Designing a minibinder against a Myb/SANT-like protein

The binder covers a largely helical surface of a Myb/SANT-like domain-containing protein from Aphanomyces invadans, where hydrocarbon side chains lie among polar and charged ones. Every structure and outcome here comes from computation, and none from measurement.

Target sequence: MTTSVKRRVFTEREDVLLLTQVSAEMPFLARRGKIMDVWDSVARNLATIGEFDRPQFDGKKAQARFLILLRDHRDNSNASRHASGAAENVTEKTILLDNLCNQVDEAKQEEGRRMTQ

Starting minibinder, 82 residues: SVEEVLREIERLFEELKAEGKDVILAVEQQPPFRDPDGTLLVPSYVVYLHDPDGRVSRESKRRFYRLQRRLQEAAREEAARQ

The two are predicted to dock like this:
């Protein structure tokens, strides 16, 4: 038996809870100096949910998991677009990620526009 | 206000359905959460639009995403007045 410090793999439900909280707090929209404050808030609010039981979870871990989920989603979406006629797996997680990915992209576009003006 | 933004979201959804788009709108009011400063208890509204066929225009999607942002901002403003 491994030690109690062994890191648990995120479940589908835990990912949905994380993505739901990110959708509510939108840390990627925060001012540059406040981004991690919002991520820390995401982690604190997740800690109140019994299904999320990760007592050492913090904003850095929340952000890291979100970025992994986004990257994996983008990779999957590209693969699905190239697989003509293939049925996509539609779950609550994938719907949340599609919306969040577009939100992040829109936020990047707005930032880029301000810099060129 | 939250009510005004929710009505705009519903109007956009009805416009898309009237155009024959196969879309699903979900609006979920979640338990309130504490804002980053820990001072306000803010109602949580999780709203998403699913476009399985990819037929919704980029412009309509941008409008929806901006409404999502306005919704949560309106919720914060209402909580701050309370």
């Amino acid at each position: 038996m491994t030690t109690s410090v062994k890191r648990r793999v995120f479940t589908e439900r835990e990912d949905v809870l994380l993505l739901t909280q990110v959708s509510a707090e939108m840390p990627f929209l925060a001012r540059r100096g406040k981004i991690m404050d919002v991520w820390d808030s995401v982690a604190r609010n997740l800690a109140t949910i019994g299904e999320f039981d990760r007592p050492q979870f913090d904003g850095k871990k929340a952000q890291a998991r979100f970025l992994i989920l986004l990257r994996d989603h983008r990779d999957n979406s590209n693969a699905s677009r190239h697989a003509s006629g293939a049925a996509e797996n539609v779950t609550e997680k994938t719907i949340l990620l599609d919306n969040l990915c577009n939100q992040v992209d829109e936020a990047k576009q707005e930032e880029g526009r301000r810099m060129t003006q | 206000s939250v009510e005004e933004v929710l009505r705009e979201i519903e109007r956009l959804f009805e416009e898309l359905k009237a155009e024959g788009k196969d879309v699903i709108l979900a609006v979920e009011q979640q338990p309130p959460f504490r804002d980053p400063d820990g001072t306000l208890l803010v109602p949580s509204y999780v709203v998403y639009l699913h476009d399985p066929d990819g037929r919704v225009s980029r412009e309509s999607k941008r409008r929806f995403y901006r409404l999502q942002r306005r919704l949560q901002e309106a919720a914060r403003e209402e909580a701050a007045r309370q």

Each variant makes one swap in the template, meaning the best binder so far.

1. Q: Compared with the template, does the Thr39 to Val variant have improved predicted binding? A: No, it is on a par. Neither side chain makes lasting contact with the target from this binder loop, so trading a hydroxyl for a methyl probably matters little. Thr39 stays.

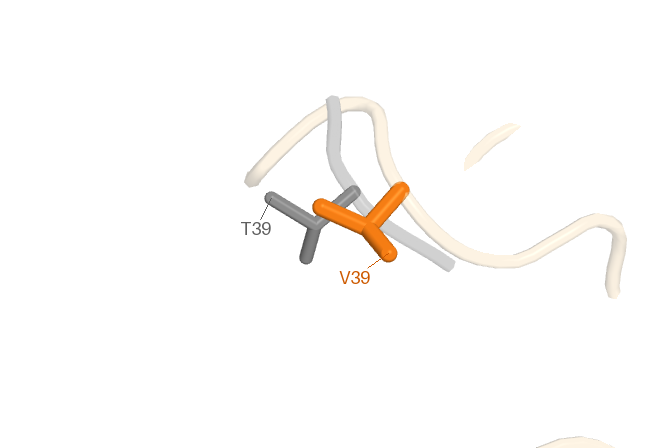
Thr39 to Val, with the old side chain gray and the new one orange; target residues, blue in these close-ups, are too distant to appear here. The close-ups each come from a single predicted structure, whose polar contacts are dashed; only those that persist from model to model count as bonds in the text.

2. Q: Does Pro36 to Phe improve predicted binding? A: No, it is roughly neutral. This loop proline rests against the target's Val38 and Ser41, while phenylalanine meets target Asp37 instead. Both keep a backbone hydrogen bond to target Arg44, though binder Leu49 loses its bond to target Asn99. The aromatic ring brings no net gain, and Pro36 stays.

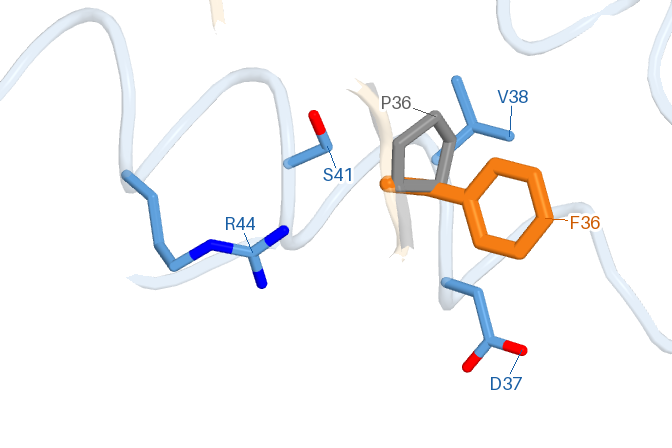
Pro36 to Phe, with target Asp37, Val38, Ser41 and Arg44.

3. Q: Good or bad for predicted binding: Gln72 to Met? A: Good. Glutamine, on the binder's second helix, only grazes the target's Ala24, whereas methionine settles against target Met26. A flexible, nonpolar side chain seems to suit that greasy neighbor better than an amide does. Met72 enters the template.

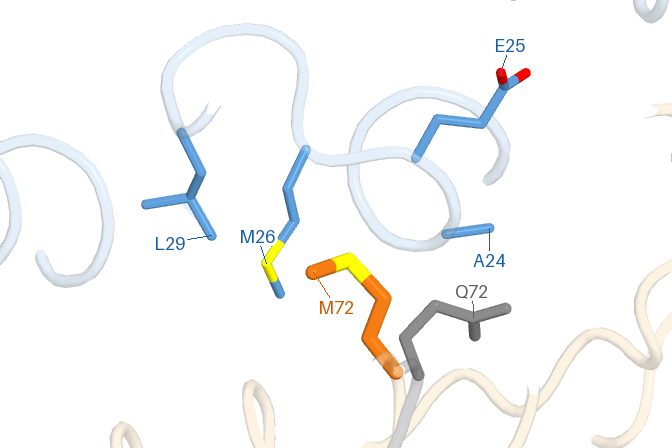
Gln72 to Met, with target Ala24, Glu25, Met26 and Leu29.

4. Q: Is Pro36 to Leu predicted to harm or help the complex? A: To harm it. Leucine touches the target's Asp37 and Val38 but gives up Ser41 and the backbone hydrogen bond to Arg44. Phenylalanine keeps that bond and breaks even, so its loss may contribute here. Pro36 remains.

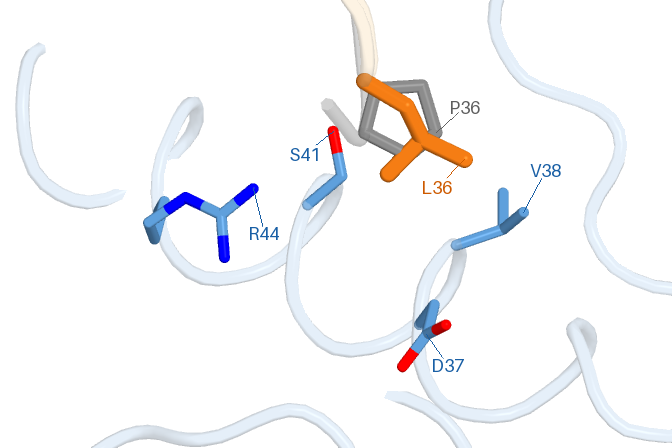
Pro36 to Leu, with target Asp37, Val38, Ser41 and Arg44.

5. Q: Against the template, is binding expected to improve with Arg34 to Gly? A: No, it declines. The backbone of this loop arginine hydrogen-bonds to the target's Ser41 and Asn45, and glycine retains only the Ser41 bond. Glycine's extra freedom may loosen the loop, showing how a side chain can matter even where the backbone makes the contacts. Arg34 stays.

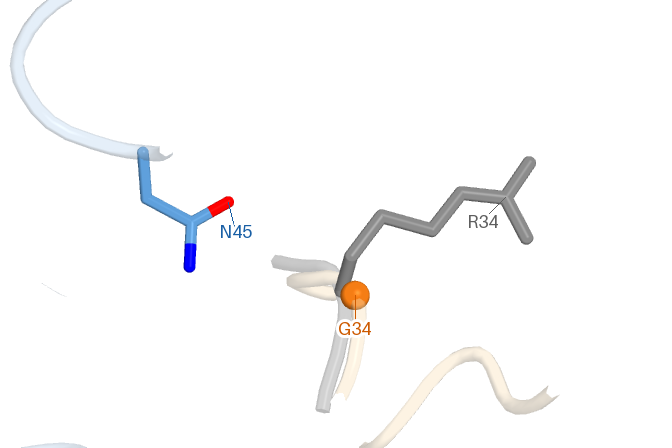
Arg34 to Gly, with target Asn45.

6. Q: Does Tyr48 to Leu improve modelled binding? A: Yes, greatly. From the binder's second strand, both residues lie against the target's Ile95, Leu96 and Asn99. With leucine, binder Glu28 also comes to rest on target Glu92, and binder Gln68 gains a hydrogen bond to target Asn99. The smaller, wholly nonpolar side chain plausibly fits this patch better and lets its neighbors close in. Leu48 joins the template.

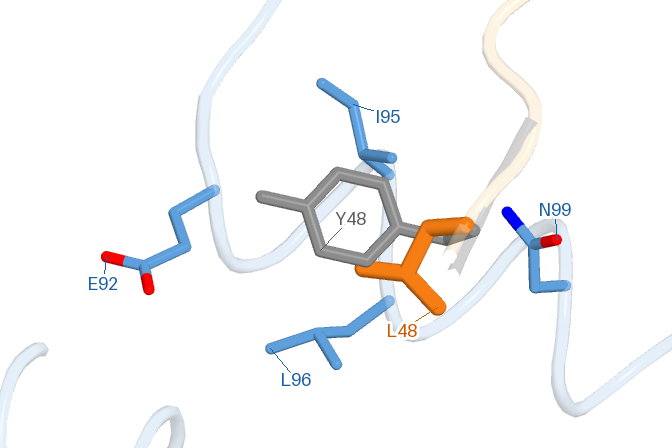
Tyr48 to Leu, with target Glu92, Ile95, Leu96 and Asn99.

7. Q: Good or bad for computed binding: Gln30 to Val? A: Neither. Valine keeps this loop's contact with the target's Thr20 and adds Ala24, while binder Arg69 gains a salt bridge to target Glu110. However, binder Arg34 and Pro36 lose backbone hydrogen bonds to target Ser41 and Arg44, respectively. Gains and losses appear to cancel, and Gln30 stays.

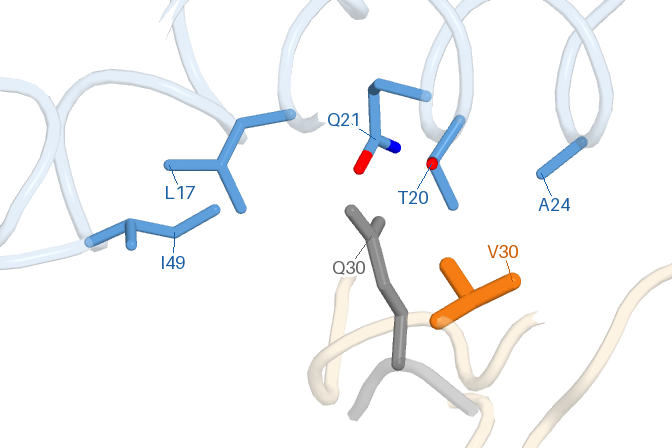
Gln30 to Val, with target Leu17, Thr20, Gln21, Ala24 and Ile49.

8. Q: Is Leu48 to Thr harmful or helpful to the predicted complex? A: Very harmful. Threonine still reaches the target's Asn99 but loses Ile95 and Leu96, and binder Glu28 parts from target Glu92. It is probably too short and too polar to cover that hydrophobic pair. Leu48 is kept.

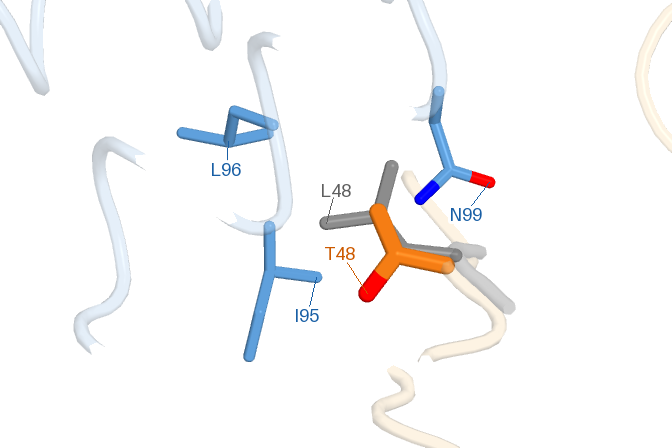
Leu48 to Thr, with target Ile95, Leu96 and Asn99.

9. Q: Does the Glu28 to His variant surpass the template in predicted binding? A: No, binding declines. Glutamate, on the binder's first strand, sits against the target's Glu92 despite their like charges. Histidine keeps the contact and adds a hydrogen bond, which looks favorable, so the local chemistry does not explain the result. Farther off, binder Pro36 loses its bond to target Arg44. Glu28 stays.

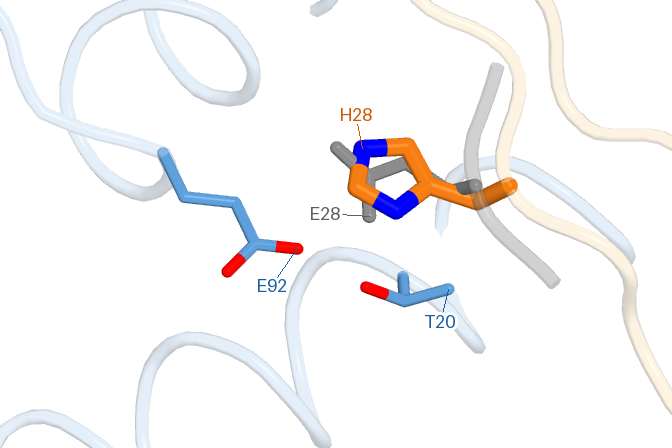
Glu28 to His, with target Thr20 and Glu92.

10. Q: Does Leu48 to Pro improve expected binding? A: No, it makes binding much worse. Proline touches the target's Ile95 and Asn99 but misses Leu96, as threonine does. It also lacks a backbone NH and may distort the strand. Together, the variants here suggest a need for enough nonpolar reach to meet target Leu96, without tyrosine's bulk. Leu48 remains.

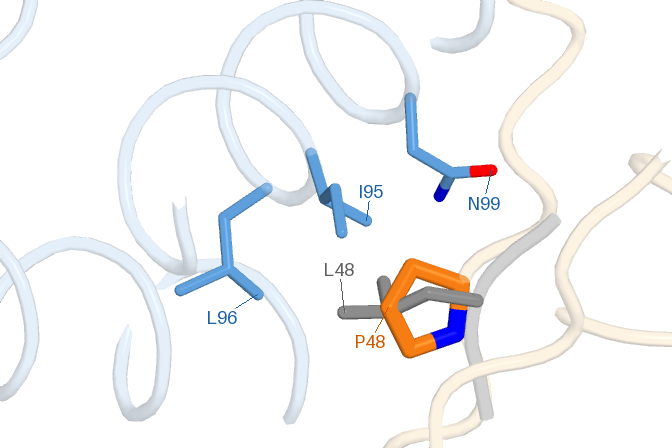
Leu48 to Pro, with target Ile95, Leu96 and Asn99.

11. Q: Good or bad for modelled binding: Met72 to Phe? A: Bad. Phenylalanine keeps methionine's contacts with the target's Glu25 and Met26 and adds Leu29. Yet binder Arg62 ends up near the like charge of target Arg113, and binder Glu28 leaves target Glu92. The rigid ring may nudge the binder out of place where methionine can bend to fit. Met72 stays.

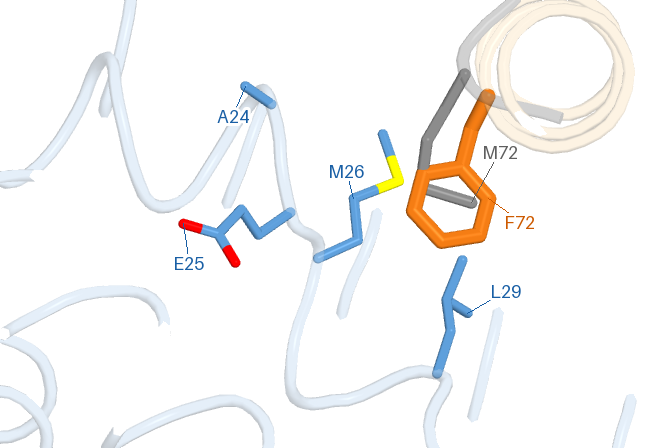
Met72 to Phe, with target Ala24, Glu25, Met26 and Leu29.

12. Q: Is Leu49 to Lys expected to harm or help the complex? A: To harm it severely. Leucine's backbone, on the second strand, hydrogen-bonds to the target's Asn99. Lysine loses that bond and leans on target Ile95, while the whole binder shifts and its Phe33 leaves target Ala24. A charged side chain may unsettle the strand's seating. Leu49 is retained.

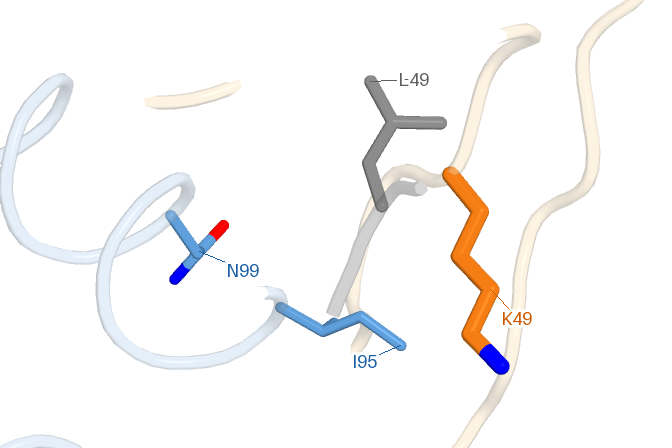
Leu49 to Lys, with target Ile95 and Asn99.

13. Q: Relative to the template, does Ser44 to Trp give better predicted binding? A: No, binding declines. This loop serine only brushes the target's Ala24, whereas tryptophan presses against both Ala24 and Gln21. Meanwhile, binder Glu28, Gln30 and Arg34 lose their holds on target Glu92, Thr20 and Ser41, respectively. The large ring probably acts as a wedge. Ser44 stays.

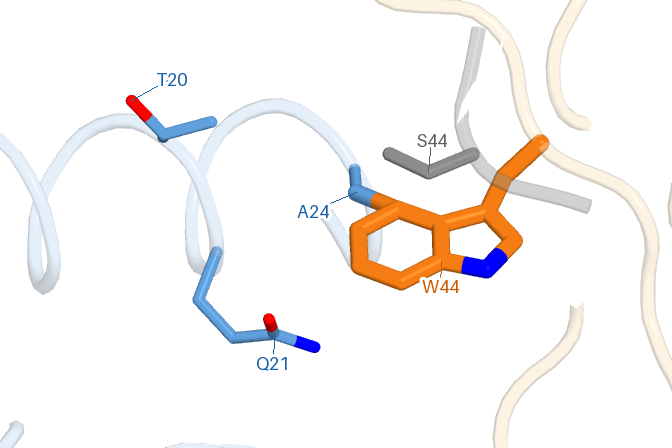
Ser44 to Trp, with target Thr20, Gln21 and Ala24.

14. Q: Does Phe33 to Met improve computed binding? A: No, it makes binding worse. Phenylalanine spans the target's Ala24, Glu25 and Asn45, while methionine reaches only Asn45. In the same binder loop, Arg34 and Pro36 both lose hold of target Ser41. The broad, flat ring seems to anchor the loop in a way that methionine cannot. Phe33 remains.

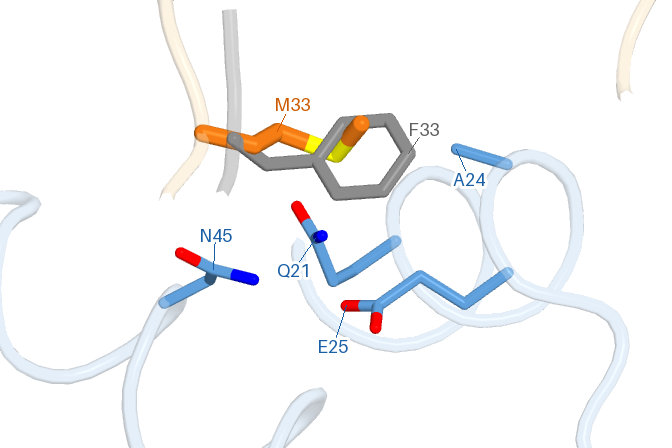
Phe33 to Met, with target Gln21, Ala24, Glu25 and Asn45.

15. Q: Good or bad for predicted binding: Tyr65 to Asn? A: Good. Tyrosine, on the second helix, lies against the target's Asn99 and Asn102 and hydrogen-bonds to Asn102 and Gln103. Asparagine leaves Asn99 but nestles against Asn102 and Gln103, bonds to both through backbone atoms, and adds a hydrogen bond to target Glu106. A compact amide apparently suits this polar stretch, even though binder Arg62 loses its salt bridge to that glutamate. Asn65 enters the template.

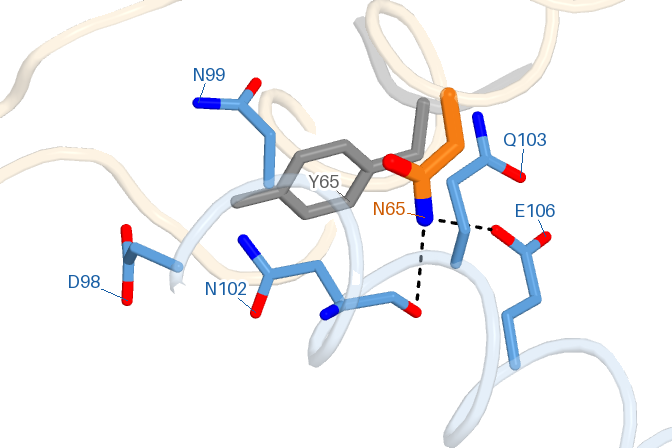
Tyr65 to Asn, with target Asp98, Asn99, Asn102, Gln103 and Glu106.

16. Q: Is Gln68 to Arg harmful or helpful to the modelled complex? A: Very harmful. Glutamine, on the same helix, hydrogen-bonds to the target's Asn99 and Gln103. Arginine keeps the Asn99 bond but merely rests against target Gln103 and Met26. Distant binder residues Gln30 and Pro36 also lose hydrogen bonds, suggesting that the longer, charged side chain disturbs the overall fit. Gln68 stays.

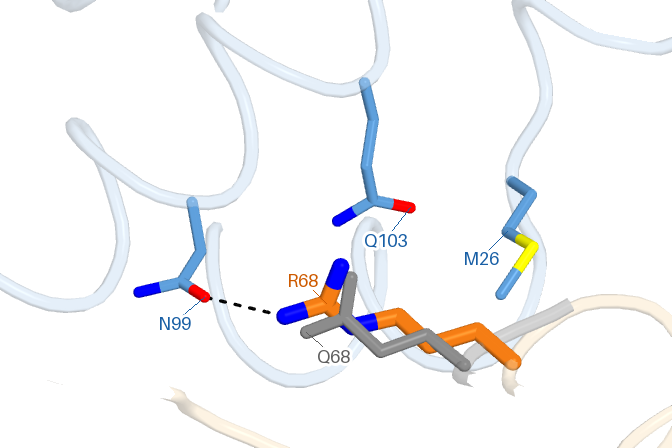
Gln68 to Arg, with target Met26, Asn99 and Gln103.

The best design carries Tyr48 to Leu, Tyr65 to Asn and Gln72 to Met. It is predicted to bind far better than the starting design, with a confidently modelled interface.

Final sequence: SVEEVLREIERLFEELKAEGKDVILAVEQQPPFRDPDGTLLVPSYVVLLHDPDGRVSRESKRRFNRLQRRLMEAAREEAARQ

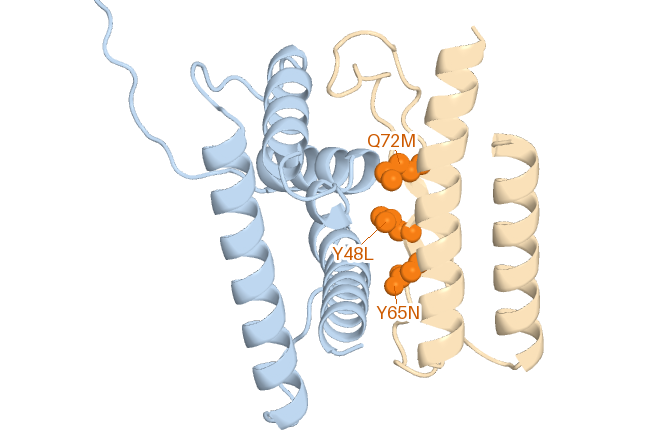
The final complex, with the target pale blue, the binder pale orange and the side chains that differ from the start as orange spheres.

What does this target want from a binder? The predictions favor a medium-sized aliphatic side chain at binder position 48, covering target Ile95 and Leu96, and a flexible nonpolar one at 72, beside target Met26. Along the target's polar stretch from Asn99 to Glu106, they favor neutral amides, as in binder Asn65 and Gln68, together with the backbone hydrogen bond from binder Leu49. In the binder's loop, they favor an aromatic Phe33 across target Ala24, Glu25 and Asn45, with Arg34 and Pro36 presenting their backbones to target Ser41, Arg44 and Asn45.

On the binder, the predictions argue against bulky rings at 44, 48, 65 and 72, threonine or proline at 48, and positive charge at 49 or 68. They also disfavor histidine at 28, methionine at 33, glycine at 34 and leucine at 36. An added local contact is expected to help only if the rest of the interface stays well seated.